Researcher: A tryptophan sits in a loop at this site, with an arginine-rich helix also on offer. What are the proteins?

Modeller: The target is a bacterial nucleotidyltransferase domain-containing protein, and the binder is a 63-residue miniprotein. Every structure and binding outcome here is a computer prediction, not a measurement.

Researcher: I have the target as: MVENQTGQPDQAEPRRYDALAAAEHIPEMVDRIVAAFDPAKIILFGSHARGDAHRWSDVDLLVVFDEAVDIREMTVAIRRVLRDIPAPKDIVVTDTAHLAEHGREIGTVFRPALRTGRVLYERT

And the starting binder as: QRYKLFIFWEDDKPKVFARDEEDNVYDLSGKKSFIVDGKTVDLEELEELNEQGLLSEVEVSNV

Structure prediction before any mutation:
């Protein structure tokens, strides 16, 4: 008798994280980021902003600060305050000066975020 | 094969998933060890990579 496992894992029984469920968490994500870090602006981009998100689409947020920040450390800090929110997340951190210099560059995340993104928060 | 790994915490318990390029999702919750980009990492290390945003597209050998 020959038996070999293919090594292929069983298909998951995932929680449903459809666009509706993820979208319901976006206001809380914004509120937590603002309360903890006081950014200048938060822009939703990607499929949720375009309206074509599917079940497992990331919530894509561009978080813009008035002053240069340590991008890596701030990204970690933001993701940490969002860690118990049940949605896949993609957090991009920048500052106003960097965005002004690079926001029009083709091939960057900044250009589509500025052109077709949805501003979810802007400090007045 | 390339995956997005994503982790979120529910009632202080980690839930770990892998999504492949065809949007099939595999539940890896309960695994203690992962082989990511050729490196063996435990759950704590995987969480650190997740916090750094480094799991968006990775090779995973033991899904």
């Amino acid at each position: 008798m020959v038996e070999n496992q293919t090594g292929q894992p069983d298909q998951a029984e995932p929680r449903r994280y459809d666009a509706l469920a993820a979208a319901e968490h976006i206001p809380e994500m914004v509120d937590r980021i603002v309360a903890a870090f006081d950014p200048a602006k938060i822009i939703l981009f990607g499929s949720h902003a375009r309206g074509d998100a599917h079940r497992w689409s990331d919530v894509d947020l561009l978080v813009v600060f008035d002053e240069a920040v340590d991008i890596r450390e701030m990204t970690v800090a933001i993701r940490r305050v969002l860690r118990d929110i049940p949605a896949p997340k993609d957090i991009v951190v920048t500052d106003t000066a960097h965005l002004a210099e690079h926001g029009r560059e083709i091939g960057t995340v900044f250009r589509p975020a500025l052109r077709t993104g949805r501003v979810l928060y802007e400090r007045t | 094969q390339r995956y997005k790994l994503f982790i979120f915490w529910e009632d202080d318990k980690p839930k770990v998933f892998a999504r492949d390029e065809e949007d099939n999702v595999y539940d890896l919750s309960g695994k203690k060890s992962f082989i990511v980009d050729g490196k063996t990492v435990d759950l704590e290390e995987l969480e650190e990579l997740n916090e750094q945003g480094l799991l968006s597209e990775v090779e995973v050998s033991n899904v």

Our first template is that binder. Its Trp9 pairs backbones with target Arg83 and lies against Arg83 and Asp84. What does Trp9Tyr do?

Modeller: The mutant ranks higher and becomes the template. Tyrosine keeps the Arg83 contacts but leaves Asp84, so the smaller ring may fit this loop more comfortably.

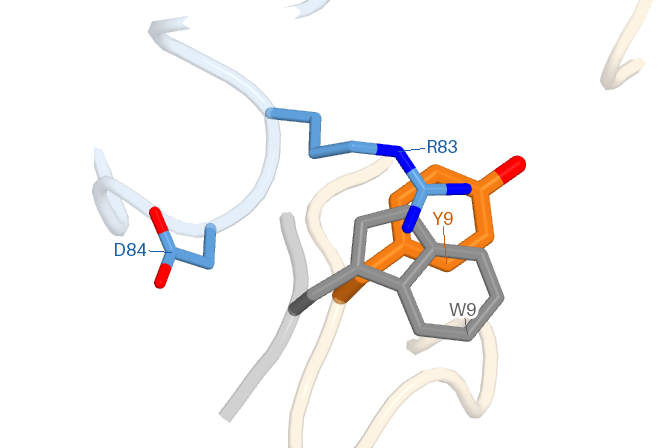
Trp9Tyr beside target Arg83 and Asp84, with the old side chain gray, the new one orange and target residues blue. Here and below, any dashes link polar atoms that lie close in one sampled model; the description keeps to bonds found in a majority of the models.

Researcher: Binder Lys15, on the second strand, has no lasting target contact. What about Lys15Ile?

Modeller: Predicted affinity falls. Isoleucine makes no contact either, but the binder shifts and Tyr9 loses its backbone bond to target Arg83. The effect seems indirect.

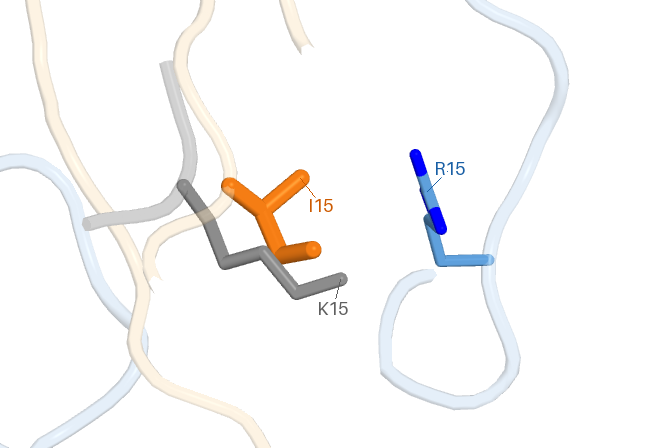
Lys15Ile with target Arg15.

Researcher: And Phe8Leu/Arg19Gln? Phe8 touches target Tyr17, Trp56 and Pro86, while Arg19 rests on Trp56 and hydrogen-bonds to its backbone.

Modeller: The modelled interaction gets much weaker. Leu8 trades Tyr17 and Pro86 for Ala87 and Pro88, Gln19 only grazes the target, and Tyr9's backbone bond goes. Either shortened side chain could be responsible.

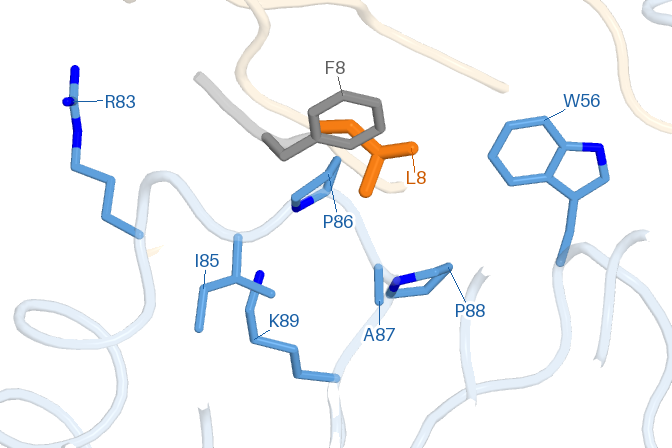
Phe8Leu among target Trp56, Arg83 and the Ile85 to Lys89 stretch.

Researcher: In Glu10Lys/Glu51Asp, Glu10 has no steady partner, and helical Glu51 touches target Val76 and salt-bridges Arg80. How does it fare?

Modeller: It ranks higher, so both swaps enter the template. In a shifted pose, Asp51 bridges Arg80 and Arg83, Tyr9 adds a hydrogen bond to Arg83, and Lys10 stays free. The shorter acid may suit these arginines, though neither swap appears alone.

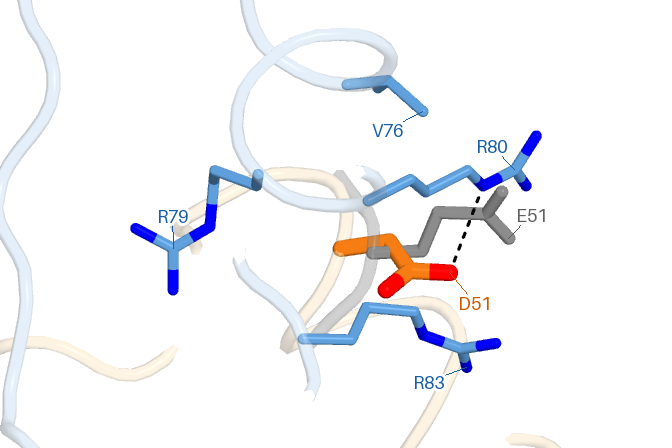
Glu51Asp with target Val76, Arg79, Arg80 and Arg83.

Researcher: Leu28Phe/Val63Leu alters binder loop residues with no regular target contact. Does that matter?

Modeller: Predicted affinity falls. Neither replacement engages the target, yet the binder moves and its Lys4 loses target Asp58 and Lys89. The contacts don't show why.

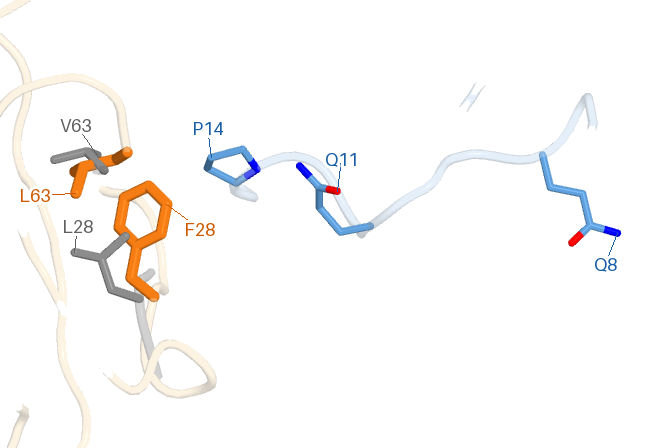
Leu28Phe/Val63Leu with target Gln8, Gln11 and Pro14.

Researcher: Gly53, in a binder loop, just brushes target Arg79. What happens with Gly53Asp?

Modeller: The mutant ranks far lower. Asp53 forms a salt bridge with Arg79, but the pose changes and Lys4 again loses Asp58 and Lys89. Perhaps the loop needs glycine's flexibility, or the new bridge pulls the binder askew.

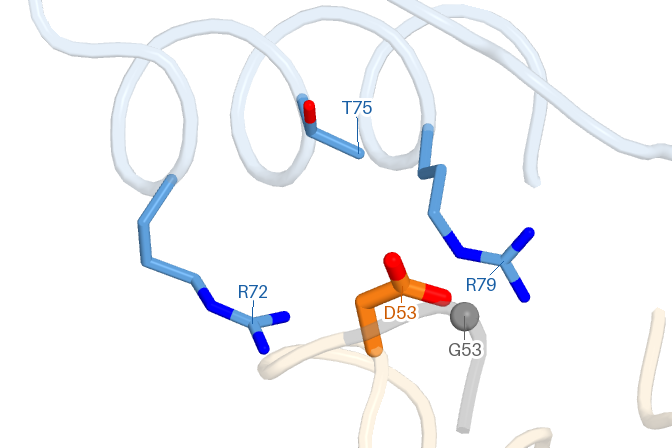
Gly53Asp with target Arg72, Thr75 and Arg79.

Researcher: What of Phe6Leu/Tyr9Trp? Phe6 lies against target Trp56 and Pro88, and Tyr9 holds Arg83.

Modeller: Predicted affinity falls sharply. Leu6 keeps only Pro88, while Trp9 regains Asp84 but lacks tyrosine's extra hydrogen bond. Losing ring contact with Trp56 may hurt, but tryptophan already trailed tyrosine at position 9, so both could contribute.

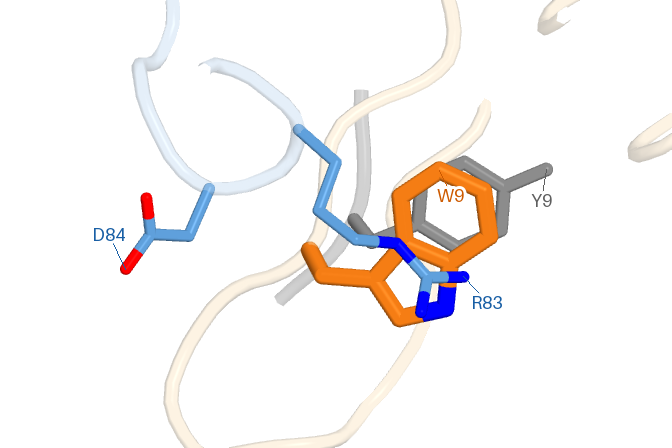
Tyr9Trp with target Arg83 and Asp84.

Researcher: In this template, binder Phe17 has no firm contact, and Gln52 skims target Thr75, Val76 and Arg79. How about Phe17Tyr/Gln52Asn?

Modeller: The modelled interaction gets weaker. The new tyrosine grazes target Ala12, and Asn52 touches Val76 and hydrogen-bonds to Arg72. Those gains don't explain the decline.

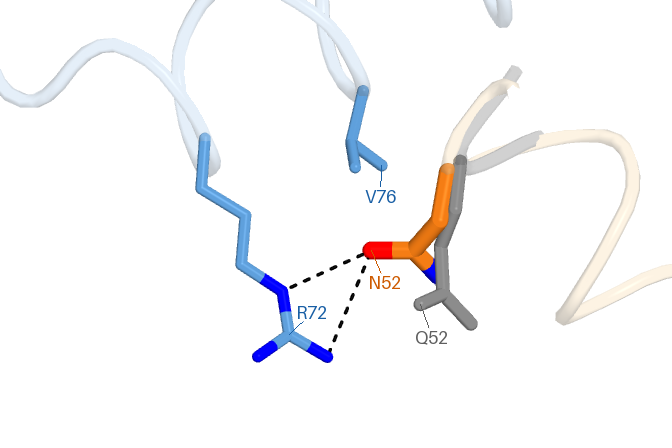
Gln52Asn with target Arg72 and Val76.

Researcher: And Phe17Met, at that same unengaged position?

Modeller: The rank is essentially unchanged, and the template stays. Met17 reaches target Tyr17 and binder Asp23 bonds to the backbone of Arg55 and Trp56, but Lys4 loses its partners. Gains and losses may cancel.

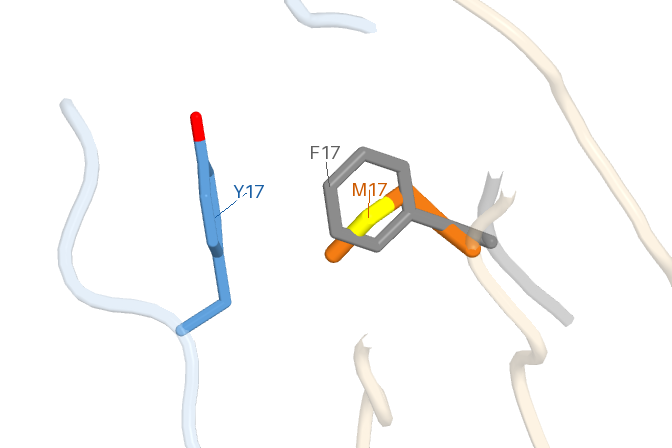
Binder Phe17Met with target Tyr17.

Researcher: Phe8 now rests on target Pro86. What does Phe8His give?

Modeller: It ranks far lower, with no reliable placement for the binder. Histidine is smaller and more polar, so this patch probably prefers a hydrophobic ring, consistent with the earlier leucine mutant.

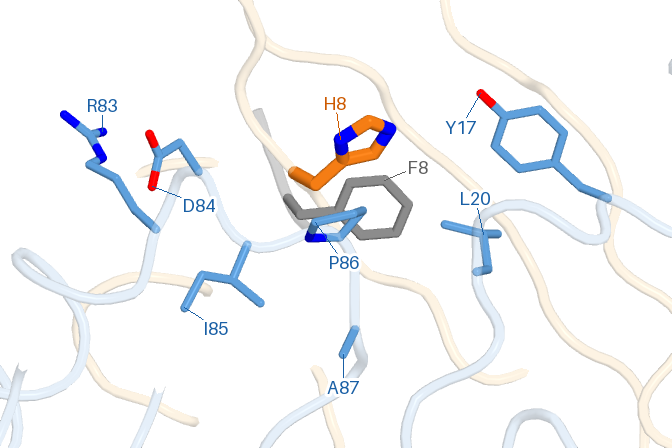
Phe8His among target Tyr17, Leu20 and the Arg83 to Ala87 loop.

Researcher: Consider Phe6Tyr/Gln52Arg, with Phe6 on target Trp56 and Pro88, and Gln52 lightly touching the target helix.

Modeller: The modelled interaction gets far weaker. Tyr6 keeps both partners, but Arg52 sits near target Arg72, and Lys4 comes away as the binder shifts. Charge repulsion is plausible, though the added hydroxyl could also matter.

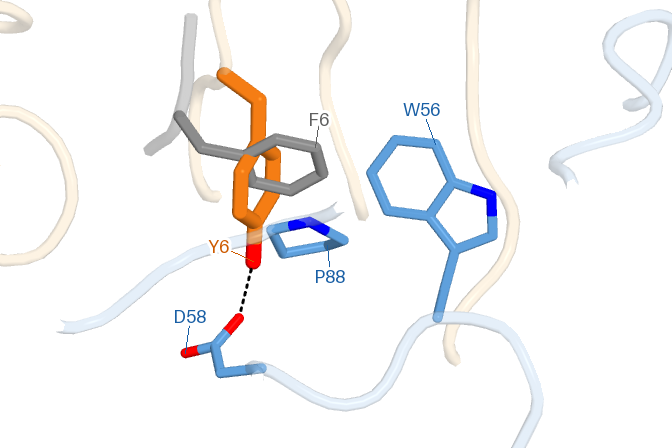
Phe6Tyr with target Trp56, Asp58 and Pro88.

Researcher: Tyr9 lies against target Arg83, with backbone bonding and an additional hydrogen bond. What about Tyr9Phe?

Modeller: Predicted affinity holds roughly level, and the template keeps tyrosine. Phe9 retains the packing and backbone bond without the additional one, suggesting the hydroxyl is dispensable.

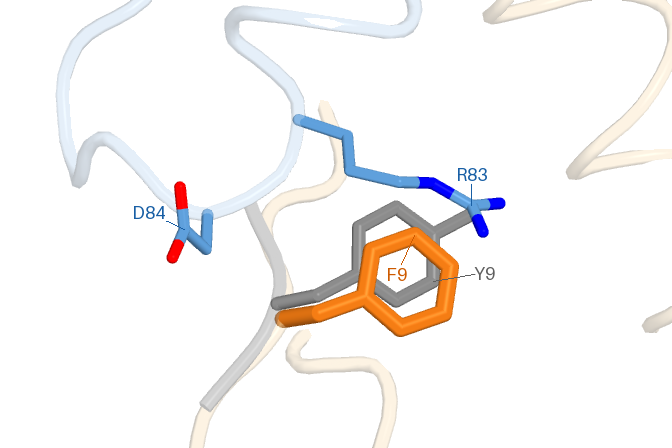
Tyr9Phe with target Arg83 and Asp84.

Researcher: Gln1 makes no stable target contact. Does Gln1Met change anything?

Modeller: It ranks about the same and isn't kept. Methionine also finds no partner, as might be expected at a chain end away from the target.

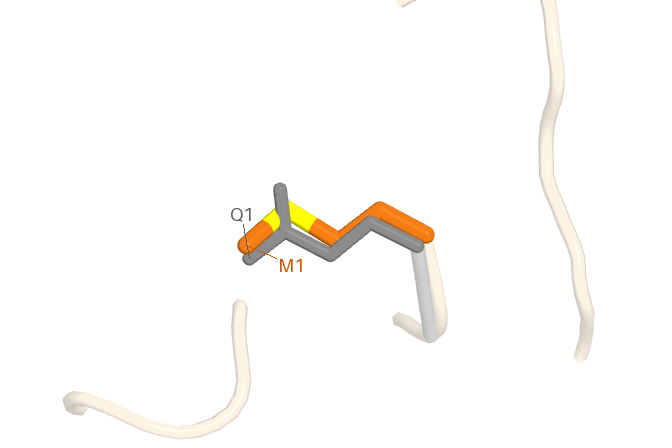
Gln1Met, with no target residue close enough to draw.

Researcher: And Phe17Met/Glu57Asn, where neither original residue steadily touches the target?

Modeller: Predicted affinity rises, making this the template. Neither replacement makes lasting contact, and Tyr9 loses its extra hydrogen bond, so contacts offer no explanation. Phe17Met alone was neutral, which points to Glu57Asn or the combination.

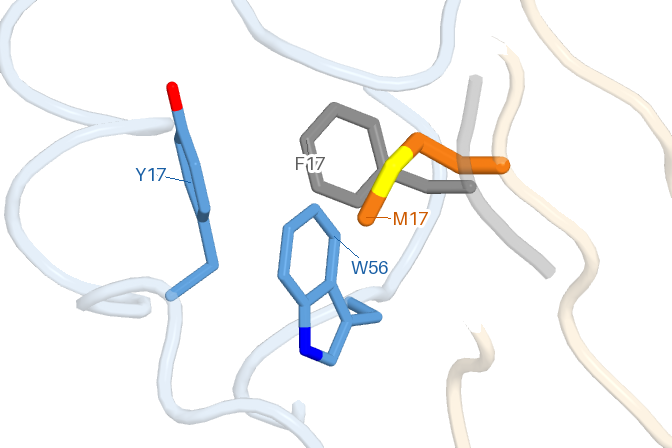
Binder Phe17Met with target Tyr17 and Trp56.

Researcher: Phe6 now covers target Trp56, Ala87 and Pro88, while Asp23 grazes His54. What follows from Phe6Arg/Asp23Ser?

Modeller: This mutant ranks much lower and has no dependable pose. Putting a charge on that nonpolar patch is the likelier cause, but the swaps aren't separated.

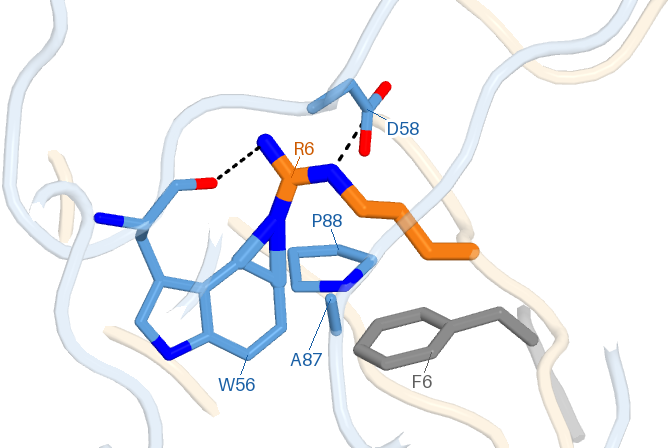
Phe6Arg with target Trp56, Asp58, Ala87 and Pro88.

Researcher: What about Lys15Ile/Asn50Asp? Lys15 is unpartnered, and Asn50 hydrogen-bonds to target Arg79 through backbone and side chain.

Modeller: Predicted affinity falls steeply. Asp50 keeps the backbone bond and forms a salt bridge with Arg79, but the binder moves. Lys15Ile was unfavorable alone, so aspartate's share is uncertain.

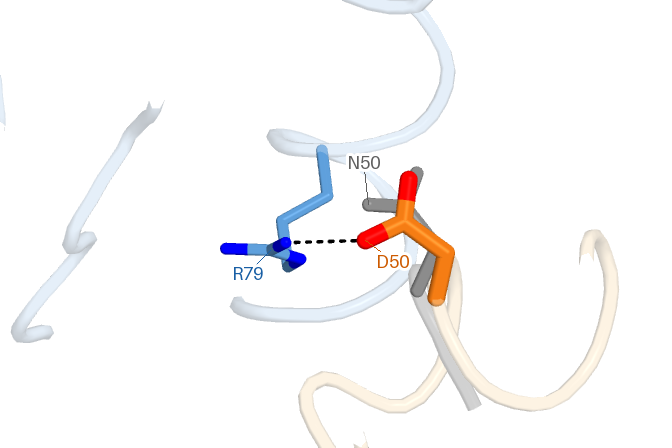
Asn50Asp with target Arg79.

Researcher: In Tyr26Asn/Asp51Ile, Tyr26 has no steady contact and Asp51 salt-bridges target Arg80. What is the result?

Modeller: The modelled interaction gets much weaker. Ile51 lies against Arg80 and Arg83, and binder Glu47 and Glu48 pair with those arginines, but Tyr9 loses Arg83 and Phe8 loses target Tyr17. Removing the acid may reseat the helix at the first strand's expense, though Tyr26Asn could contribute.

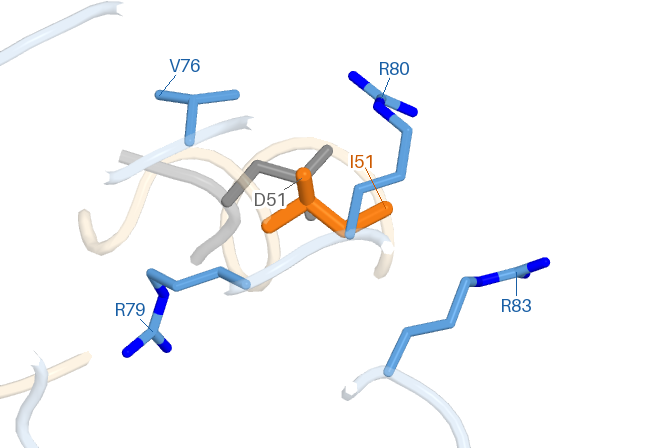
Asp51Ile with target Val76, Arg79, Arg80 and Arg83.

Researcher: Which design leads overall?

Modeller: Trp9Tyr/Glu10Lys/Phe17Met/Glu51Asp/Glu57Asn ranks far higher than the start and has a confidently predicted interface.

Its sequence is: QRYKLFIFYKDDKPKVMARDEEDNVYDLSGKKSFIVDGKTVDLEELEELNDQGLLSNVEVSNV

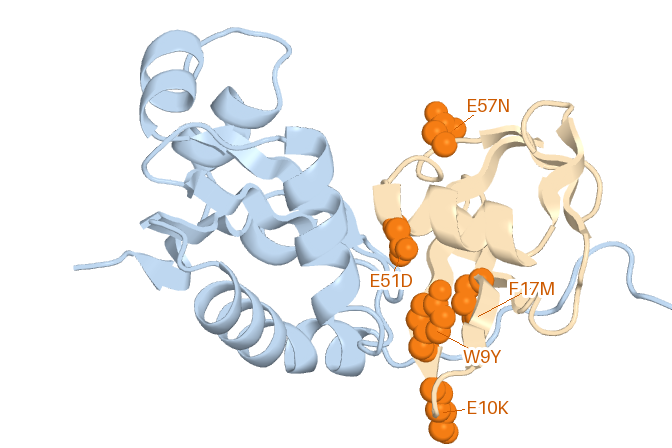
The final complex, with the target pale blue, the binder pale orange and changed side chains as orange spheres.

Researcher: So what does this target want from a binder?

Modeller: The predictions favor hydrophobic rings along the binder's first strand: Phe6 against target Trp56, Ala87 and Pro88, and Phe8 against Tyr17, Ile85 and Pro86. Position 9 suits tyrosine or phenylalanine, with its backbone bonded to Arg83. Binder Lys4 and Arg19 supply positive charge for target Asp58, and Arg19 and Val25 lean on Trp56. On the binder's helix, polar Asn50 meets target Arg79 and acidic Asp51 meets Arg80.

They also favor keeping Gly53 and Lys15 and avoiding histidine at 8. Less certainly, they disfavor replacing Phe6, putting arginine at 52 or removing the acid at 51. A new salt bridge is no guarantee, since both mutants that add one to Arg79 shift the binder and rank far lower.